# Antibody Fv variants against a Myxococcales two-component response regulator

Target sequence: MTIRKVLLVDDEEDIRTVGHLSLKRVGGWQTVLAASGAEAVALAAAEKPDVILLDVMMPGMDGPTTFGQLRAQEATAHTPIIFMTAKIQKQEVARYLELGAAGVISKPFDPMTLPTEIRKLLPST

Starting Fv, numbered sequentially along each chain: VH: EVQLVQSGAEVKKPGESLKISCKGSGYTSTSLVIGWVRQMPGKGLEWMGMIVLYDSITRYSPSFQGQVTISADKSITTAYLQWSSLKASDTAMYYCARDQYKNMAWFLDPWGQGTLVTVSS VL: DIVMTQTPLSSPVTLGQPASISCRSSQSVQIAPGFNILSWLQQRPGQPPRLLIYKASTRASGVPDRFSGSGAGTDFTLKISRVEAEDVGVYYCMQLLEVPYTFGGGTKVEIK

Here is the predicted structure of the unmutated complex.
Amino acid sequence: MTIRKVLLVDDEEDIRTVGHLSLKRVGGWQTVLAASGAEAVALAAAEKPDVILLDVMMPGMDGPTTFGQLRAQEATAHTPIIFMTAKIQKQEVARYLELGAAGVISKPFDPMTLPTEIRKLLPST
Amino acid sequence: EVQLVQSGAEVKKPGESLKISCKGSGYTSTSLVIGWVRQMPGKGLEWMGMIVLYDSITRYSPSFQGQVTISADKSITTAYLQWSSLKASDTAMYYCARDQYKNMAWFLDPWGQGTLVTVSS
Amino acid sequence: DIVMTQTPLSSPVTLGQPASISCRSSQSVQIAPGFNILSWLQQRPGQPPRLLIYKASTRASGVPDRFSGSGAGTDFTLKISRVEAEDVGVYYCMQLLEVPYTFGGGTKVEIK
Repeated sequence: MTIRKVLLVDDEEDIRTVGHLSLKRVGGWQTVLAASGAEAVALAAAEKPDVILLDVMMPGMDGPTTFGQLRAQEATAHTPIIFMTAKIQKQEVARYLELGAAGVISKPFDPMTLPTEIRKLLPST
Repeated sequence: EVQLVQSGAEVKKPGESLKISCKGSGYTSTSLVIGWVRQMPGKGLEWMGMIVLYDSITRYSPSFQGQVTISADKSITTAYLQWSSLKASDTAMYYCARDQYKNMAWFLDPWGQGTLVTVSS
Repeated sequence: DIVMTQTPLSSPVTLGQPASISCRSSQSVQIAPGFNILSWLQQRPGQPPRLLIYKASTRASGVPDRFSGSGAGTDFTLKISRVEAEDVGVYYCMQLLEVPYTFGGGTKVEIK
């Protein structure tokens, strides 16, 4: 698939800043930022990103809850979603994949390789 | 730490092809990103583009898009800059540099020693 | 493209005296408070460029503390508090916020 626009969802400003620069500079992608699950649901519908990077641990509406709302929303029901989490134990990763996530990326991520990791998790054209 | 060693100086004629190299040594990660920079005689610095060695994804400066090819061989941690048909105006010093993120910052460090390319009839 | 403008083009200076180099960008290179994606490079005669300052004000490893960077947004300054003979060369600012990365035109520091 061809990626042009990425939605990055993370409640930490520093992570959004670093991820934004990584995805734009290294990836060459348009990047939309959301600081919460609720903002992500609204922006995903409006912006129609090609992939959503979704933090698991967020205050209020967490990653798995946000995932469910994105899947229930027609505009984003089939949008690839990659979870981002510090917890990469085998059972946790398997749970996110069973939810239907396209993959899991560990935090902290390497900003120089984040676009590569995203491409590896998404099917080729 | 990563050191960047470039191939030696080249003397060429217009119309000839050329491929110069930048090899990373002392490298312990697969995340090497290499940028190329041109310095024409007596002039300033110009960023040409970059490559992610792992998957060969490239970004070019618009001024150099279609003028050169940036490629890599990740098995030997080497990036390349190549011309299919050199012009006299390609006479310049060419540097490679590691494009990296560290400690909440982005920068080019280290730099290779440079490869002088001379194109004359 | 983000245009980087340096002044002066040449800075002749007496040994032991300060030098100050200005860099202005056509758009902000600040992506967040404290995050200015701007570097200063030194190129001594016959040598490759060397990183001096990154993130507008952070000295690279091994750079003497007589070098300091300041500024934010669109306006940046490199200062050398006491110029030494080894500081002769050309100094460049560069932005790494967006592709293509761009450099200032350079400032030649020389001893008069």

All structures and outcomes here are computed estimates of interface quality, untested by experiment.

## Round 1: VH I57K/W106H

The starting Fv is the first template. VH Ile57 in CDR-H2 touches target Arg119, while VH Trp106 in CDR-H3 lies against target Val18, Leu21, Arg25, Pro111 and Met112. The variant ranks far lower and cannot be placed reliably. Histidine may be too polar for this largely hydrophobic patch, and lysine may repel target Arg119.

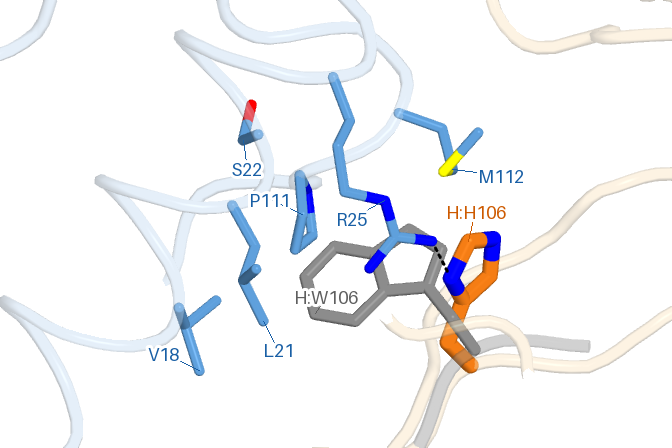
VH W106H, old side chain in gray and new in orange, with target Leu21, Arg25 and Met112 among the blue residues. Throughout, dashed lines are the polar contacts of just the one model drawn; a bond that most other predictions lack is treated as absent in the text.

## Round 2: VH I57R/R59L

In CDR-H2, VH Ile57 meets target Arg119, and VH Arg59 hydrogen-bonds to the backbone of target Lys24 and Arg25. The predicted loss is large, with no dependable model of the complex. Leucine cannot make those bonds, and the new arginine probably faces a like charge.

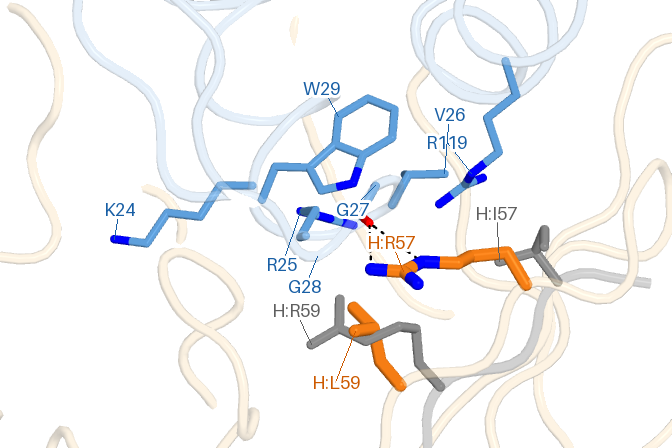
VH I57R/R59L beside target Lys24 through Trp29 and Arg119.

## Round 3: VH S31N/V52H

VH Ser31 in CDR-H1 contacts target Thr113, and VH Val52 in CDR-H2 grazes target Val26 and Thr116. This pair ranks worse. Its placement is uncertain, so crowding by the larger side chains is only a guess.

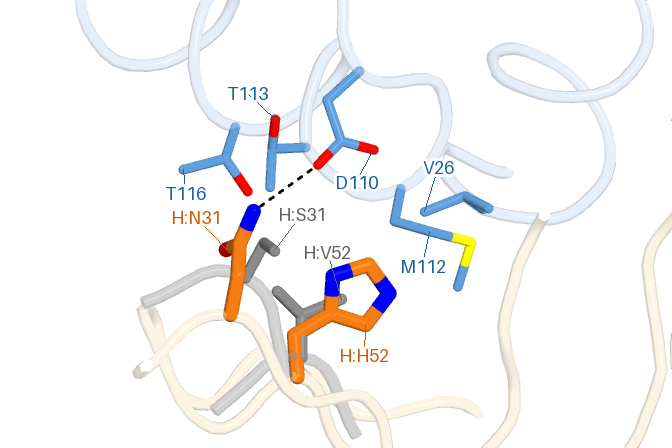
VH S31N/V52H near target Val26, Thr113 and Thr116.

## Round 4: VL I31Y/Y101L

VL Ile31 in CDR-L1 rests on target Thr17 and Leu21. VL Tyr101 in CDR-L3 touches and hydrogen-bonds to target Arg25. Predicted affinity increases sharply, and the variant becomes the template.

VL Tyr31 meets the same residues as isoleucine, while VL Leu101 touches target Arg25 without the hydrogen bond. The broader ring at VL 31 may cover the target helix better, though either edit could supply the gain.

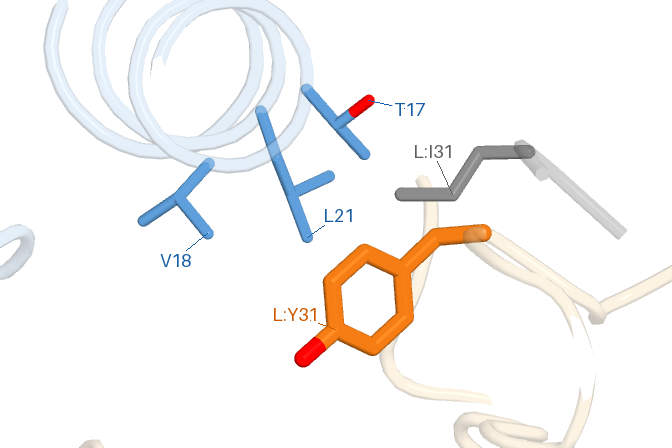
VL I31Y with target Thr17, Val18 and Leu21.

## Round 5: VH D55R and VL L101M

VH Asp55 in CDR-H2 hydrogen-bonds to target Thr116 and forms a salt bridge with target Arg119. VL Leu101 contacts target Arg25. The result is far inferior by the score.

VL Met101 keeps its contact, but VH Arg55 merely touches target Thr116, and VH Tyr54 leaves target Lys120. Reversing a charge beside two basic target residues is the likelier cause.

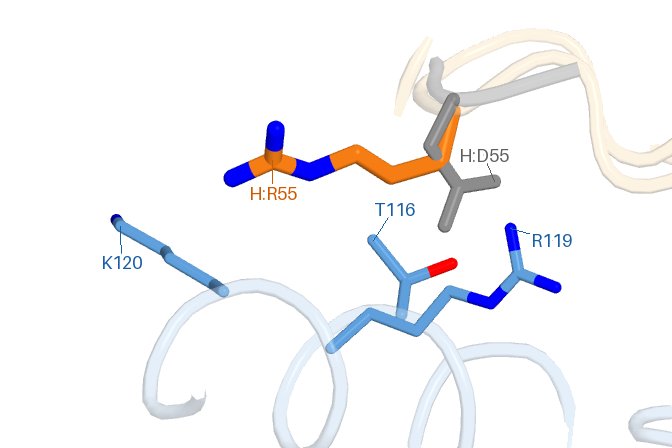
VH D55R with target Thr116, Arg119 and Lys120.

## Round 6: VH W106Q and VL L101E

VH Trp106 covers target Leu21, Pro111 and Met112 and, like VL Leu101, lies against target Arg25. Predicted affinity decreases steeply, and no trustworthy arrangement emerges. Glutamate could in principle pair with the arginine, but two polar replacements probably remove too much nonpolar surface.

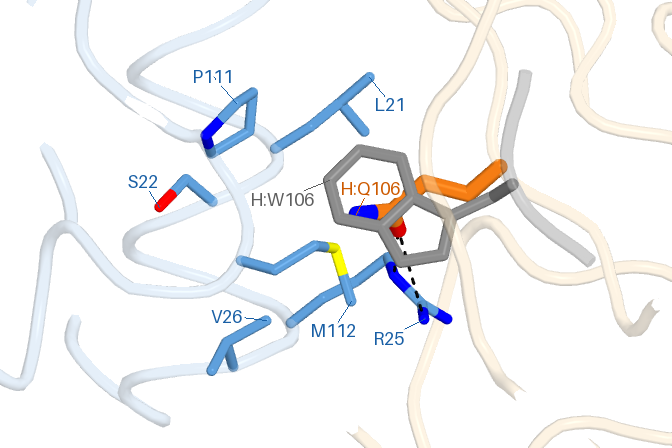
VH W106Q among target Leu21, Arg25, Pro111 and Met112.

## Round 7: VH Y101M and VL E98Y

VH Tyr101 in CDR-H3 sits against target Pro111 and Met112, and VL Glu98 in CDR-L3 forms a salt bridge with target Lys24. The variant ranks lower.

VH Met101 reaches target Val18 and Pro111, while VL Tyr98 touches target Lys24 without balancing its charge. The missing salt bridge is a plausible cost, although neighboring contacts also shift.

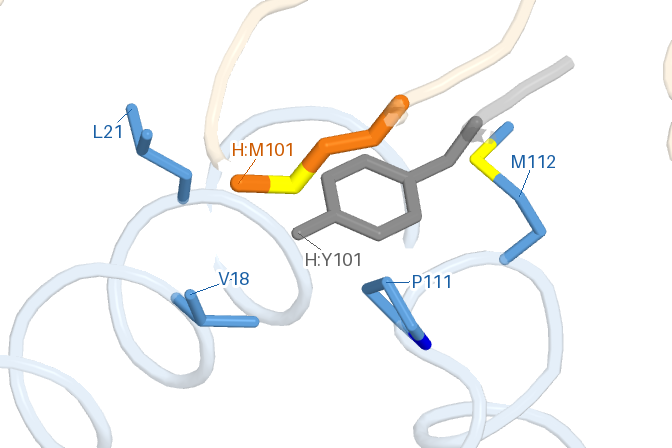
VH Y101M near target Val18, Leu21, Pro111 and Met112.

## Round 8: VH R59K and VL V99E

VH Arg59 bonds to the backbone of target Lys24 and Arg25 and touches target Gly28. VL Val99 in CDR-L3 leans on target Arg25. A large predicted loss follows, leaving the new contacts unresolved. Lysine may not reproduce arginine's spread of hydrogen bonds, and glutamate may be costly to bury.

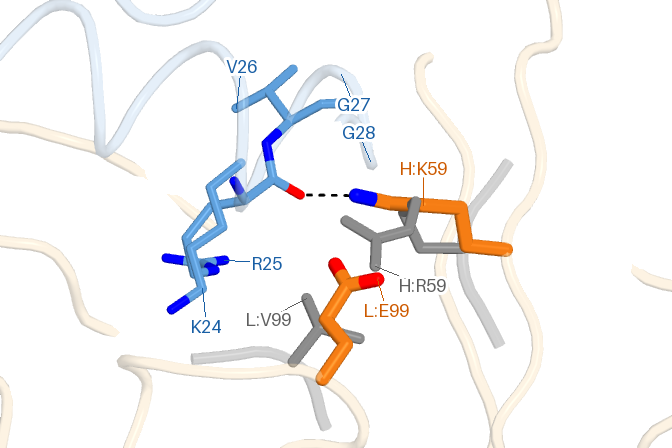
VH R59K and VL V99E along target Lys24 through Gly28.

## Round 9: VH Y101F and VL L96Y

VH Tyr101 contacts target Pro111 and Met112, while VL Leu96 in CDR-L3 hydrogen-bonds through its backbone to target Arg25. The pair ranks far worse.

Those contacts survive, VH Phe101 adds target Val18, and VL Tyr96 settles against target Arg25. The contacts do not explain the loss.

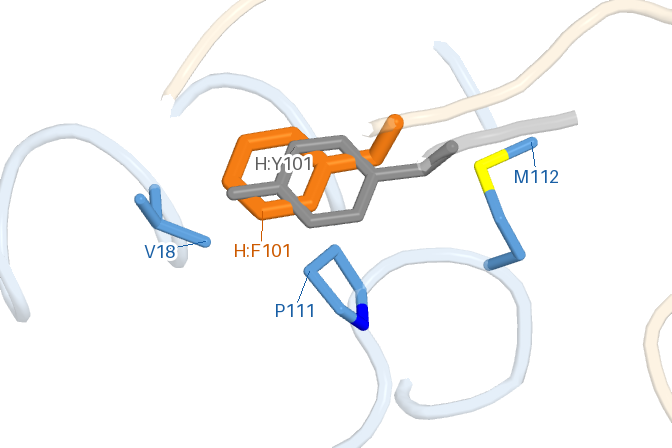
VH Y101F with target Val18, Pro111 and Met112.

## Round 10: VH D55H and VL Y31H

VH Asp55 bonds to target Thr116 and Arg119, and VL Tyr31 covers target Thr17 and Leu21. By the score, the variant is inferior.

VL His31 adds a hydrogen bond to the backbone of target Thr17 and a contact with target His20. VH His55 touches target Thr113 and Thr116 but makes neither of aspartate's bonds, and VH Tyr54 loses target Thr116 and Lys120. The CDR-H2 losses probably outweigh the additions.

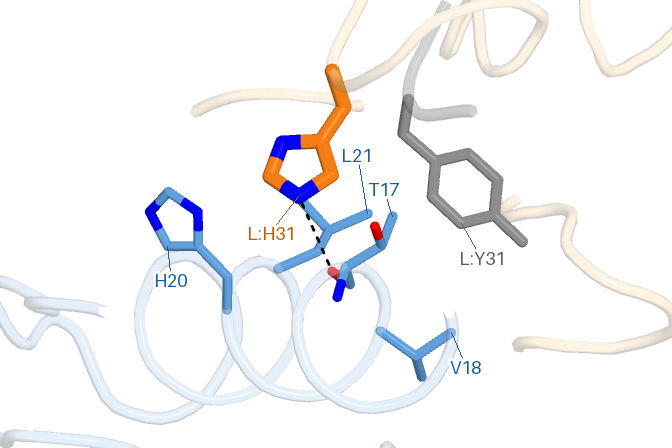
VL Y31H beside target Thr17, His20 and Leu21.

## Round 11: VH S31H and VL L96Y

VH Ser31 only brushes target Thr113, and the VL Leu96 backbone bonds to target Arg25. Predicted affinity decreases greatly.

VH His31 rests on target Thr113. VL Tyr96 keeps the bond and lies against target Arg25, which VL Leu101 no longer touches. L96Y is shared with round 9, suggesting that a bulky ring fits poorly here, but it is never tested alone.

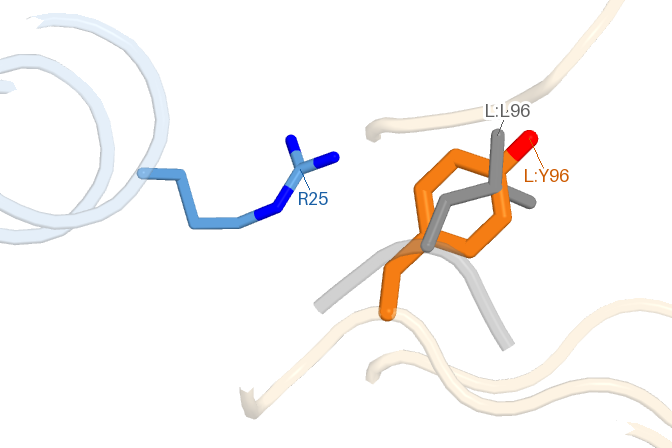
VL L96Y next to target Arg25.

## Round 12: VH I57Y/W106F

VH Ile57 touches target Pro115 and Arg119, and VH Trp106 spans target Leu21, Arg25, Pro111 and Met112. This variant ranks higher and becomes the template.

VH Tyr57 contacts target Arg119 and Gly27, hydrogen-bonding to the glycine's backbone. VH Phe106 exchanges target Pro111 for Val26 and keeps the rest. Unlike histidine or glutamine, phenylalanine preserves a hydrophobic ring, so its fit, the new bond or both may help.

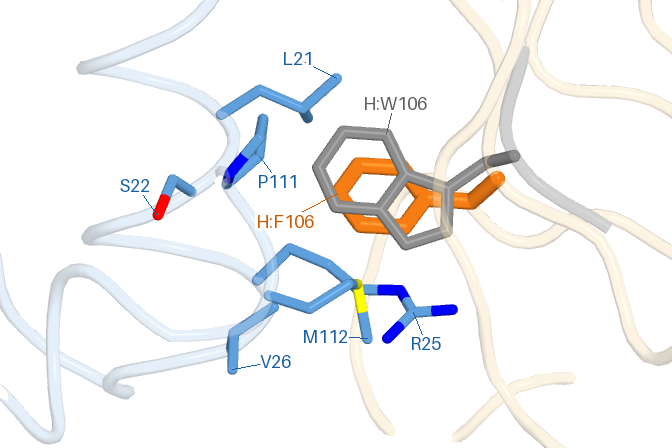
VH W106F among target Leu21, Arg25, Val26 and Met112.

## Round 13: VH Y101M and VL F35L

VH Tyr101 now contacts target Val18, Pro111 and Met112, and VL Phe35 in CDR-L1 touches target Thr17. The outcome is a predicted gain, and both edits enter the template.

VH Met101 lies against target Leu21 and Pro111. VL Leu35 scarcely reaches the target, while VH Met104 gains target Asp14 and Thr17. Slimmer side chains may let CDR-H3 settle closer. Given round 7, the value of Y101M may depend on the edits around it.

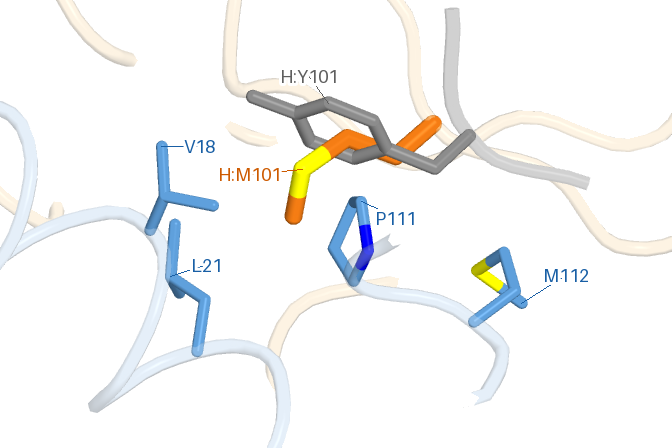
VH Y101M with target Val18, Leu21, Pro111 and Met112.

## Round 14: VH S31R/R59K

VH Ser31 skims target Asp110 and Thr113, while VH Arg59 holds the backbone of target Lys24 and Arg25. The variant ranks worse.

VH Arg31 gains a salt bridge to target Asp110, but VH Lys59 makes no lasting contact, and VH Tyr57 no longer rests on target Gly27. The backbone bonds seem worth more than the new charge pair, consistent with rounds 2 and 8.

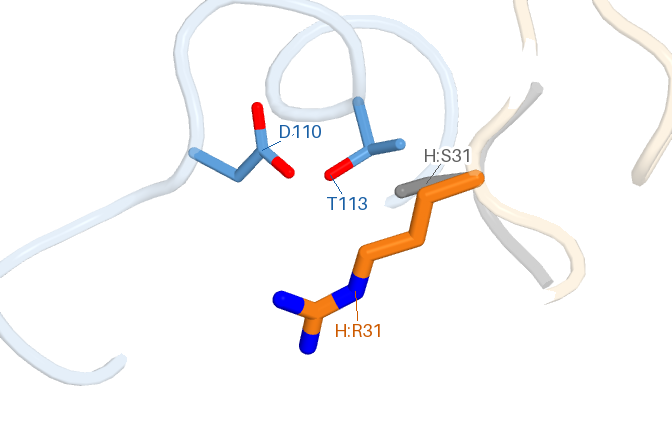
VH S31R near target Asp110 and Thr113.

## Round 15: VH S31H/F106W

VH Ser31 lies at the fringe of target Asp110 and Thr113, and VH Phe106 contacts target Leu21, Arg25, Val26 and Met112. The pair ranks far lower.

Both new residues keep the same partners. Elsewhere, VH Asp99 loses target Met112, and the VL Leu97 backbone gains a bond to target Lys24. Extra bulk may matter, but these contacts hardly explain so large a loss.

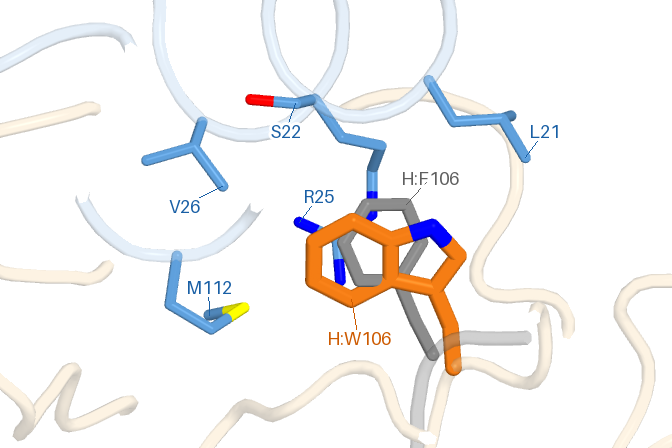
VH F106W among target Leu21, Arg25, Val26 and Met112.

## VH I57Y/Y101M/W106F with VL I31Y/F35L/Y101L

The round 13 template is the best of the series. It ranks far better than the start, and its interface is predicted with confidence.

Final sequence: VH: EVQLVQSGAEVKKPGESLKISCKGSGYTSTSLVIGWVRQMPGKGLEWMGMIVLYDSYTRYSPSFQGQVTISADKSITTAYLQWSSLKASDTAMYYCARDQMKNMAFFLDPWGQGTLVTVSS VL: DIVMTQTPLSSPVTLGQPASISCRSSQSVQYAPGLNILSWLQQRPGQPPRLLIYKASTRASGVPDRFSGSGAGTDFTLKISRVEAEDVGVYYCMQLLEVPLTFGGGTKVEIK

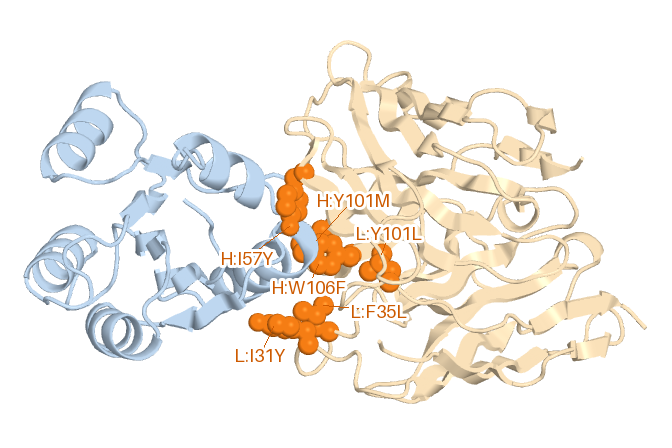
The final complex, target in pale blue and binder in pale orange, with side chains that differ from the start as orange spheres.

## What the predictions favor

The modelled interface centers on target Arg25 and the nonpolar surface of target Leu21, Val26, Pro111 and Met112. The arginine takes a salt bridge from VH Asp99 and a backbone bond from VL Leu96, with VH Phe106 and VL Leu101 alongside. The predictions favor moderately sized hydrophobic residues here, including VH Met101, with VL Tyr31 and VH Met104 covering the adjoining helix. In the final model, that tyrosine also hydrogen-bonds to target His20.

Around this core, they favor specific polar partners: VH Arg59 and Tyr57 for the target backbone at Lys24, Arg25 and Gly27, VH Asp55 for target Thr116 and Arg119, and VL Glu98 for target Lys24.

Because the edits come in pairs, the cautions are inferences. The predictions argue against replacing VH Arg59, VH Asp55 or VL Glu98, putting polar residues at VH 106 or acids at VL 99 and 101, and enlarging VH 31, VH 52 or VL 96. Preserving the existing hydrogen bonds and salt bridges at the rim appears more useful than trading them for new contacts.